Antibody substitutions against a Rhodococcus phosphopantetheine-binding protein

The target is a phosphopantetheine-binding protein from Rhodococcus: MRRAEPGSASSTDIIEYMNHFTRERIDHDIAEVLFVDAEDLTPQTNLLDLGLESIRLQMLVDRWRAAGMSVDFGNLGRDLTLEHWYSVLCTEHDIAQT

The starting binder is an antibody Fv: VH: QVQLQESGPGLVKPSETLSLTCTVSGGSVSSGDYQWGWIRQPPGKGLEWIGSILGSITTSYNPSLKSRVTISVDTSKNQFSLKMNSMTAADTAVYYCARLGLDYEDYYTPNVTSYLDYWGQGTLVTVSS VL: QSALTQPPSVSGAPGQRVAISCTGSSANIGAGYRVHWYQQLPRTAPKLLIYGNNKRPSGVPDRFSGSQSGTSASLVITGLQPEDEADYFCQSGDKKSPSSVFGTGTKVTVL

Backbone model:
């Protein structure tokens, strides 16, 4: 359940990352939730191989939706490689370039 | 309000596959807001988590059951289902479907647990010749 | 086998206080995984009673309270009522996935 208690969208880390929807942000969030080093992630990384399961995925999606990302479950589910996820998530949030 | 209702056979022969369906009203199984899961309770005994699914993307399974369990979503019917292969008498239980939320301290704390806030009424599945 | 241990039963007279322990380990409750509690009335589905160690969902009376300390959690019922006679289960998680584990269950008897 996404509750406003405690500090759901008010964390300093959330404020820092809300200014940039970047590959670096996605890598950092995935590494933190899956207990891996961000430097070990590559575009070819398959998230199931890193132990992505429904609890961890829900944590990521909840975090990203709270930060204002539009997370399309149908499109993300087509391919669980980071390369695909970058193409879906970074493109969805790159409207500030206009 | 969210309501969940299990459906499926009440009697399964040994070695056969159990197939149960949970119909959800008042919520969406595919939105990614909640996980949807299965729990069982042998008569007179405690609760055992079987597994859960988020959208149609990924699942989590009880390691002791993982080799014979599949959970899936039918978005068009707003349903999710349980298949459990190779049933034995030890699998006789009341089977519940439920909605799972995550209990957050904040979105950056990795130590979260699921809680089950809506349950179906349960369906008894007996495994017998 | 469950990783969370509860006493098999506790009892009390109407109006009294009962407490149900939920004993975990440094790998679950002691690592900061919060505890949820369920009430199961006879021949019914479980119902969420307490979540996040100490939070009550809407409709749960304030005579039910939860707490956590160290590797253990506790559910307390004050002002025990006859309708509180039920089975009670704790639940938590751990670092490994999937991580939902139920306690062994406690039968509360109202004398």

Numbering is sequential along each chain. All structures and binding effects here are computational predictions, with nothing measured.

The site centres on the target helix running from S54 to A66. Heavy Q35, S52 and S60 hydrogen-bond to target S54 at one end, and heavy D33 forms a salt bridge with target R65 near the other. Heavy L54 and I57 of CDR-H2 cover a hydrophobic patch at target L57 and F73, while CDR-H3 lies along target I55, M59, D62 and R63. Light K95 reaches target F35 and R56.

Swap in T to F at heavy position 58 and Y to P at heavy position 108, and the Fv ends up a weaker predicted binder. The phenyl ring extends to target F73, L76, G77, L80 and W85, but heavy I57 loses its hold on that patch, so the ring seems to displace existing packing. The proline, meanwhile, gives up most of the tyrosine's contact with target R63.

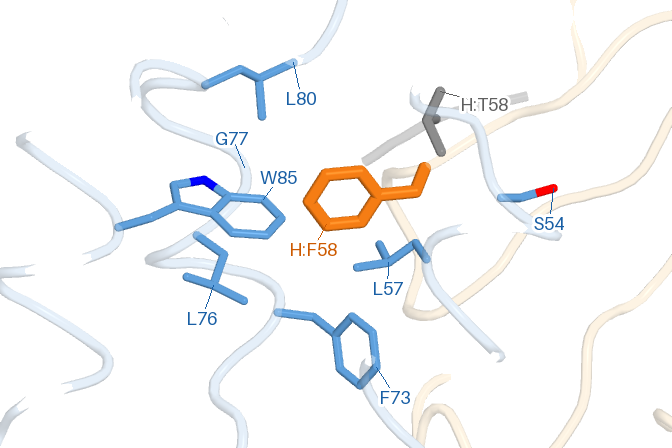
T to F at heavy position 58, with the old side chain gray, the new one orange, and target residues including L57, F73 and W85 blue. Only one of the repeated predictions is pictured each time, with dashes for its possible hydrogen bonds; the description keeps to bonds found in a majority of the models.

With P to T at light position 98, predicted affinity increases, and this variant becomes the running best. Neither residue touches the target consistently in these models, and light K95 loses its packing against target F35, so the contacts do not explain the gain.

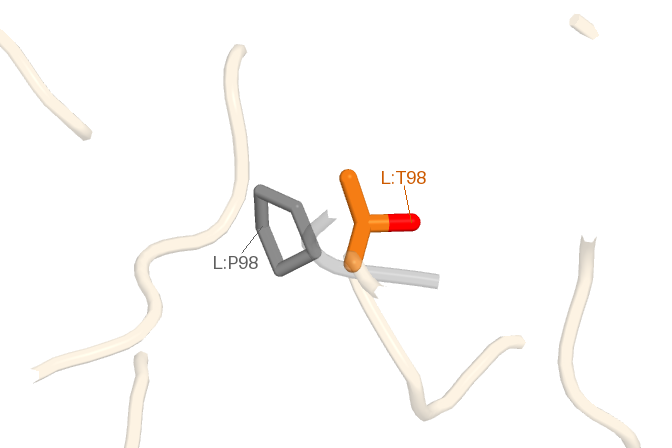
P to T at light position 98, with no target residue near enough to draw.

For D to F at heavy position 33 with L to P at heavy position 54, the modelled interface is likely far worse than that of the running best. No reliable pose emerges, so we can only reason from what is removed: the charge that pairs with target R65, and a leucine resting on target S54, L57, Q58 and F73.

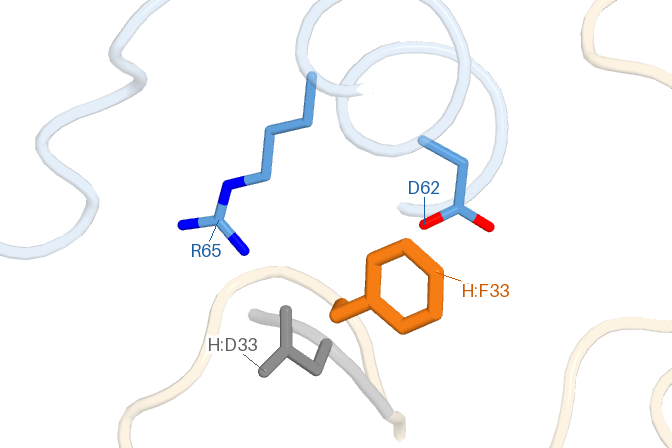
D to F at heavy position 33, overlaid on the earlier pose beside target D62 and R65.

Put in T to Y at heavy position 58 and G to D at heavy position 101, and predicted binding is much weaker. The tyrosine hydrogen-bonds to the backbone of target G77, but heavy I57 again loses target L57 and F73, suggesting that a ring here competes with its neighbour. The aspartate only grazes target Q58 and may leave a charge unpaired.

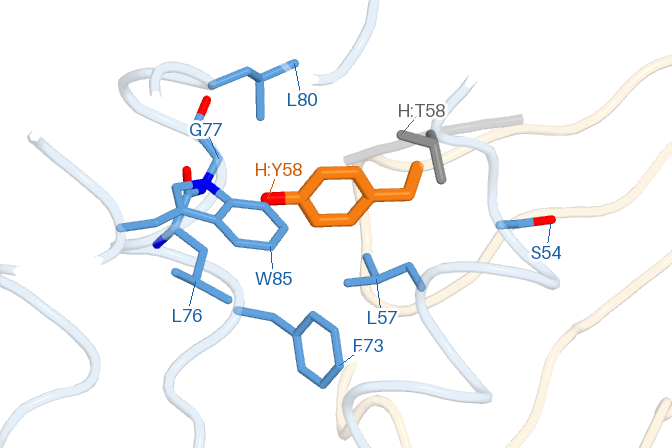
T to Y at heavy position 58, near target L57, F73 and G77.

The variant with T to E at heavy position 58 and L to F at heavy position 102 has lower predicted affinity. The glutamate lacks the threonine's packing against target E53 and L57, and may be repelled by that target acid. The phenylalanine keeps the leucine's contacts and adds target D62, but heavy Q35 and S52 lose their hydrogen bonds to target S54.

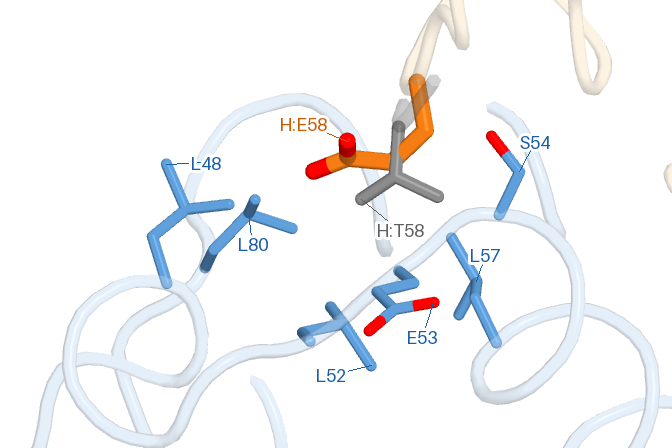
T to E at heavy position 58, near target E53, S54 and L57.

The interface predicted for D to F at heavy position 33 with Y to R at heavy position 104 is far poorer. The phenylalanine lies against target R65 but cannot replace the salt bridge. The arginine might seem a natural partner for target D62, yet it merely brushes target A66, forfeiting the tyrosine's hydrogen bond to target D62 and its packing on target M59.

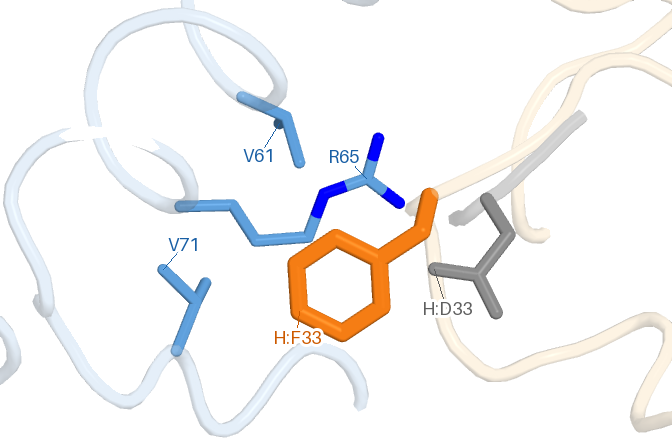
D to F at heavy position 33, near target V61, R65 and V71.

Swap in L to R at heavy position 54 and T to L at heavy position 59, and the Fv is expected to bind far more weakly. The complex cannot be placed with confidence. A charged side chain plausibly suits the patch at target L57 and F73 poorly, though this variant cannot separate the two substitutions.

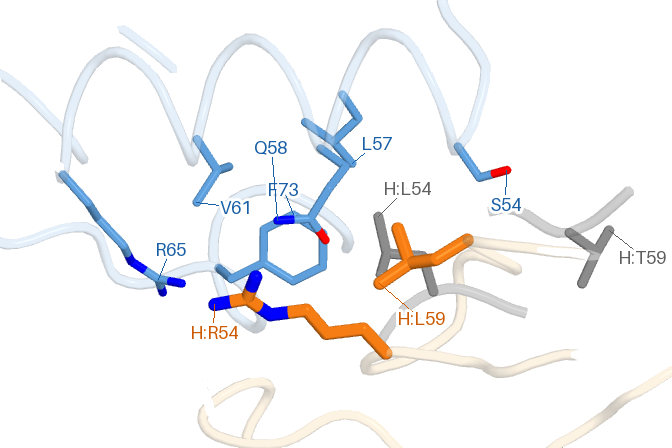
L to R at heavy position 54 and T to L at heavy position 59, with target S54, L57, Q58 and F73.

With G to L at heavy position 32 and S to Y at heavy position 60, predicted affinity falls sharply. The serine's hydrogen bonds to target E53 and S54 give way to simple packing on target E53, probably because the ring is too large for that spot. The pose shifts, and although the new leucine reaches target F73, heavy L54 and I57 both come off it.

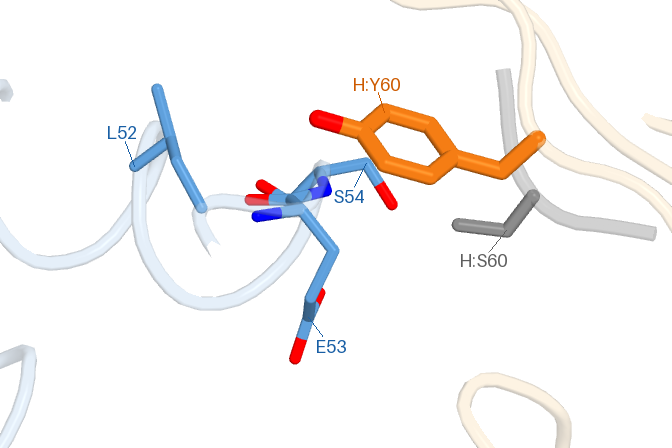
S to Y at heavy position 60 near target L52, E53 and S54, with the old binder overlaid on the new pose.

For T to L at heavy position 59 with S to Q at heavy position 60, the computed interface is much worse. The leucine gains packing from target L52 to S54 and on target L57. Glutamine, though polar, reproduces none of the serine's hydrogen bonds, and heavy Q35 and S52 lose theirs to target S54. Added packing appears to be poor compensation for this network.

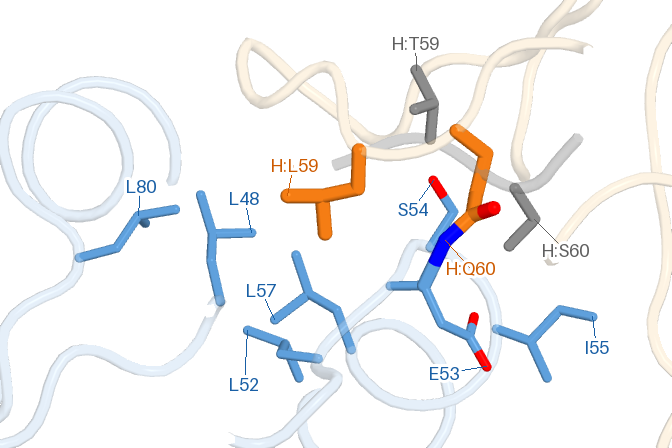
T to L at heavy position 59 and S to Q at heavy position 60, near target L52, E53 and S54.

Introduce Q to T at heavy position 35 and L to Q at heavy position 102, and the result is a far weaker predicted binder. The shorter threonine still bonds to target Q58 but no longer reaches target S54. The new glutamine also keeps only target Q58, leaving target I55 and M59, whose nonpolar surfaces presumably prefer leucine.

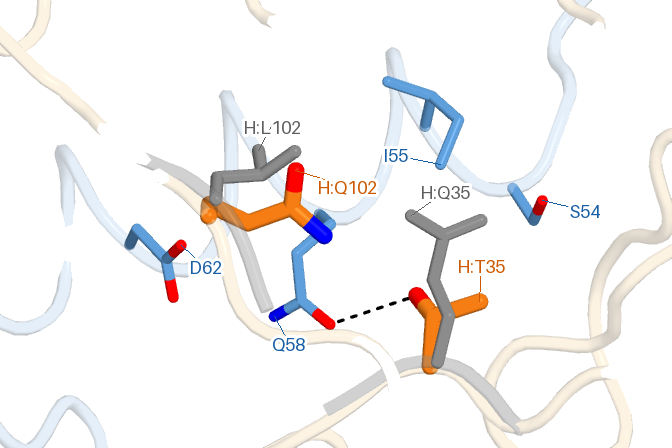
Q to T at heavy position 35 and L to Q at heavy position 102 near target S54, I55 and Q58, with the old binder overlaid on the new pose.

With G to D at heavy position 32 and L to I at heavy position 54, predicted affinity is roughly maintained, and the running best stays. The pose shifts, and the new aspartate takes over the salt bridge to target R65 from heavy D33. Isoleucine keeps the leucine's contacts except target L57. Much the same chemistry survives, which may explain the even outcome.

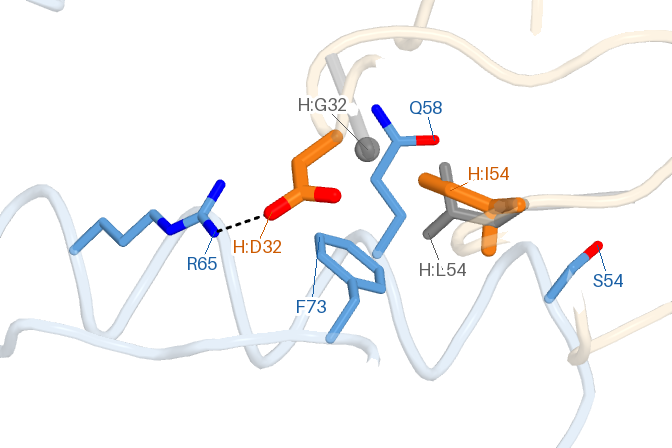
G to D at heavy position 32 and L to I at heavy position 54 near target Q58, R65 and F73, with the old binder overlaid on the new pose.

For G to S at heavy position 32 with P to L at heavy position 110, the modelled interface is likely better, and both join the running best. Serine packs against target F73 and hydrogen-bonds to target R65, as heavy S31 loses its backbone bond there. Where the proline only skims target R56 and M59, leucine covers target E32, V33 and F35 and makes a backbone hydrogen bond to target R56. Either substitution could supply the gain, since both fill lightly used positions without disturbing the central contacts.

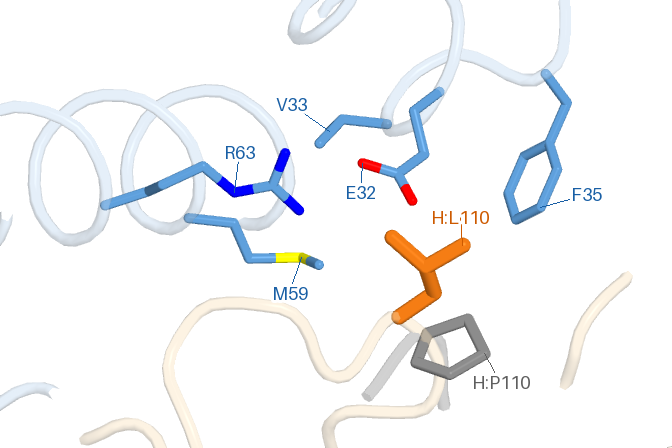
P to L at heavy position 110, near target E32, V33 and F35.

Swap in Y to W at both heavy positions 104 and 108, and predicted binding weakens. Heavy W104 preserves the packing on target M59 and D62, along with the hydrogen bond to the latter. Heavy W108 stays against target R63 but lacks the tyrosine's hydrogen bond to target R25. That is the visible loss, although either larger ring might carry a cost.

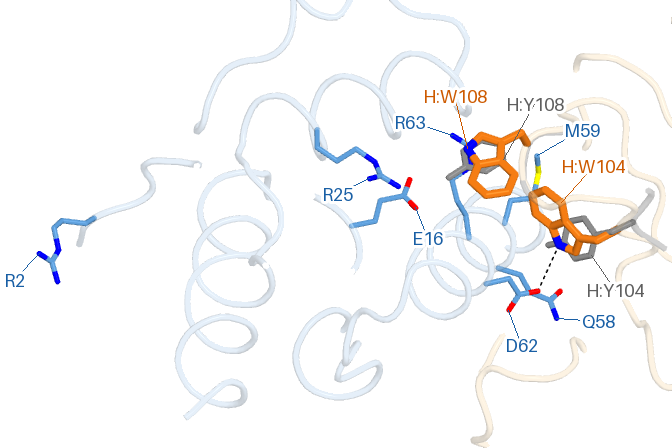
Y to W at heavy positions 104 and 108, near target R25, M59, D62 and R63.

The variant with T to A at heavy position 58 and K to S at light position 96 gains predicted affinity and becomes the running best. Alanine fits against target E53, S54 and L57 without the threonine's hydrogen bond. Given the results with F, Y and E, this position seems to prefer a small residue. Light position 96 makes no lasting contact either way, but nearby light T98 now packs against target R56, so the light chain may contribute.

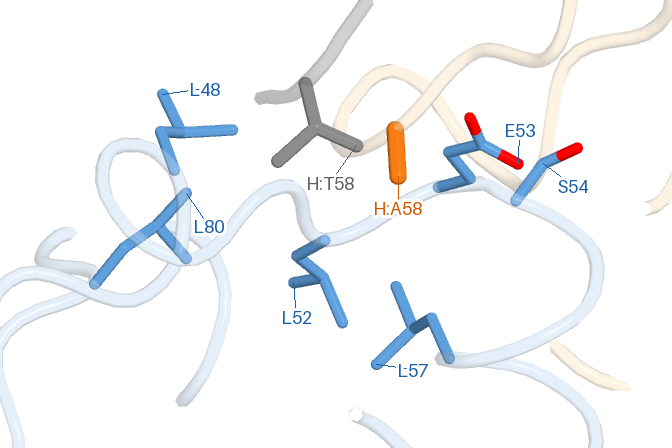
T to A at heavy position 58, near target E53, S54 and L57.

For L to I at heavy position 102 with V to I at heavy position 112, the predicted interface about equals that of the running best, and neither is kept. Heavy I102 lets go of target I55 and M59, while heavy I112 picks up both, which the valine scarcely reaches. Covering this hydrophobic pair seems to matter more than which residue does it.

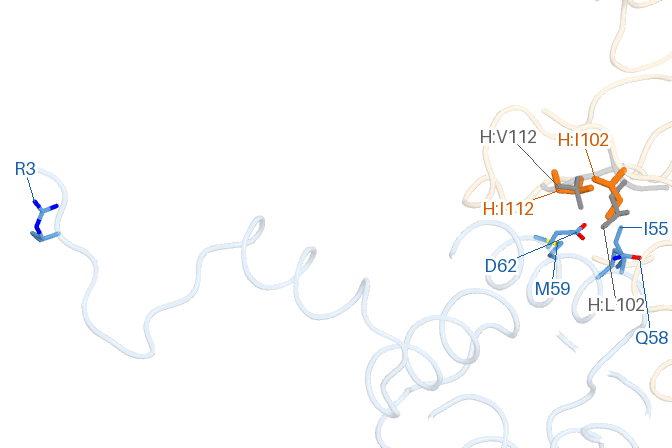
L to I at heavy position 102 and V to I at heavy position 112, near target I55, Q58 and M59.

Make T to L at heavy position 59 on its own, and the Fv ends up a weaker predicted binder. Leucine touches target E53 and L80, but the backbone-to-backbone hydrogen bond with target S54 disappears, as do the bonds to that serine from heavy Q35 and S52. New contacts from light K95 and S97 apparently cannot offset this. The substitution may therefore account for part of the loss in the earlier pairs containing it.

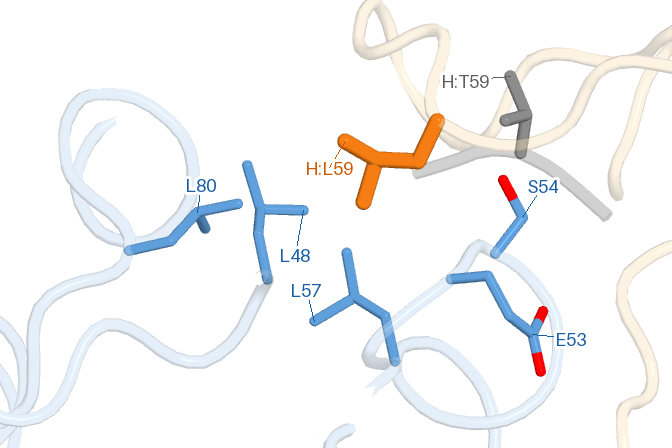
T to L at heavy position 59, near target E53, S54 and L80.

With I to G at heavy position 57 and Y to D at heavy position 107, predicted affinity drops steeply. The isoleucine spans target L57, F73, G77 and L80, and the tyrosine lies across target D62, R63 and A66; neither replacement holds any contact. Two broad packing surfaces go at once, and the aspartate may also be repelled by target D62.

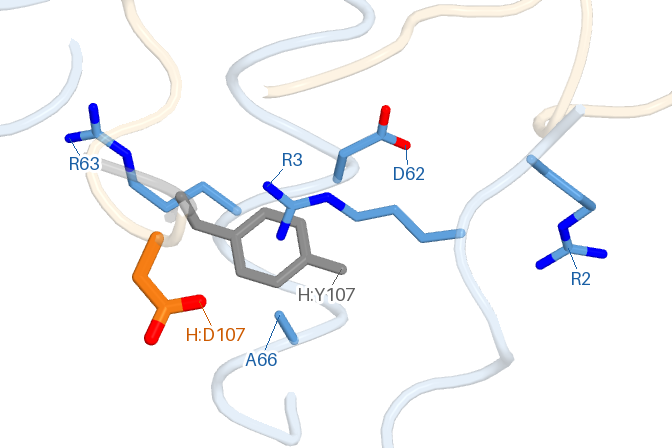
Y to D at heavy position 107, near target D62, R63 and A66.

The best design overall carries G to S at heavy position 32, T to A at heavy position 58, P to L at heavy position 110, K to S at light position 96 and P to T at light position 98. It is predicted to bind far better than the start. In its confidently modelled interface, light T98 hydrogen-bonds to target E53 and rests against target I55 and R56.

Its sequence is: VH: QVQLQESGPGLVKPSETLSLTCTVSGGSVSSSDYQWGWIRQPPGKGLEWIGSILGSIATSYNPSLKSRVTISVDTSKNQFSLKMNSMTAADTAVYYCARLGLDYEDYYTLNVTSYLDYWGQGTLVTVSS VL: QSALTQPPSVSGAPGQRVAISCTGSSANIGAGYRVHWYQQLPRTAPKLLIYGNNKRPSGVPDRFSGSQSGTSASLVITGLQPEDEADYFCQSGDKSSTSSVFGTGTKVTVL

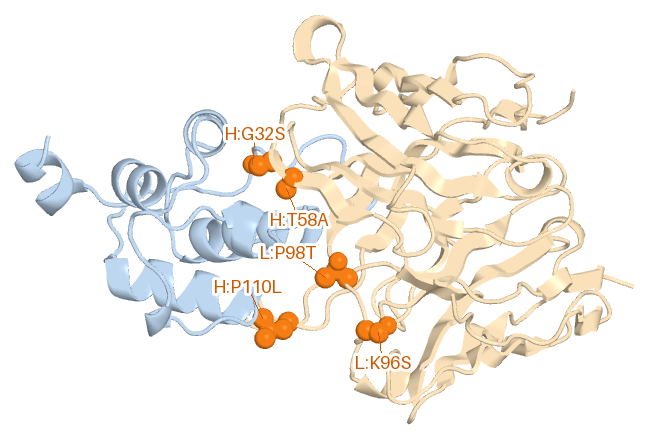
The whole final complex, with the target pale blue, the binder pale orange, and side chains that differ from the start as orange spheres.

The predictions favor a binder that surrounds target S54 with hydrogen bonds, here from heavy Q35, S52, S60 and the backbone of heavy T59. Beside that network they favor aliphatic side chains at heavy positions 54 and 57 over target L57 and F73, a small residue at heavy position 58, and hydrophobic cover for target I55 and M59 from heavy position 102 or 112. Farther along, they favor tyrosines at heavy positions 104, 107 and 108 around target D62, R63 and R25, and an acid in CDR-H1 facing target R65. At the rim, serine at heavy position 32, leucine at heavy position 110 and threonine at light position 98 accompany the predicted gains.

Most substitutions come in pairs, so these preferences are largely inferences. They argue against bulky residues at heavy positions 58 to 60, against charged or polar replacements over the hydrophobic patches, and against adding packing at the expense of the hydrogen bonds to target S54.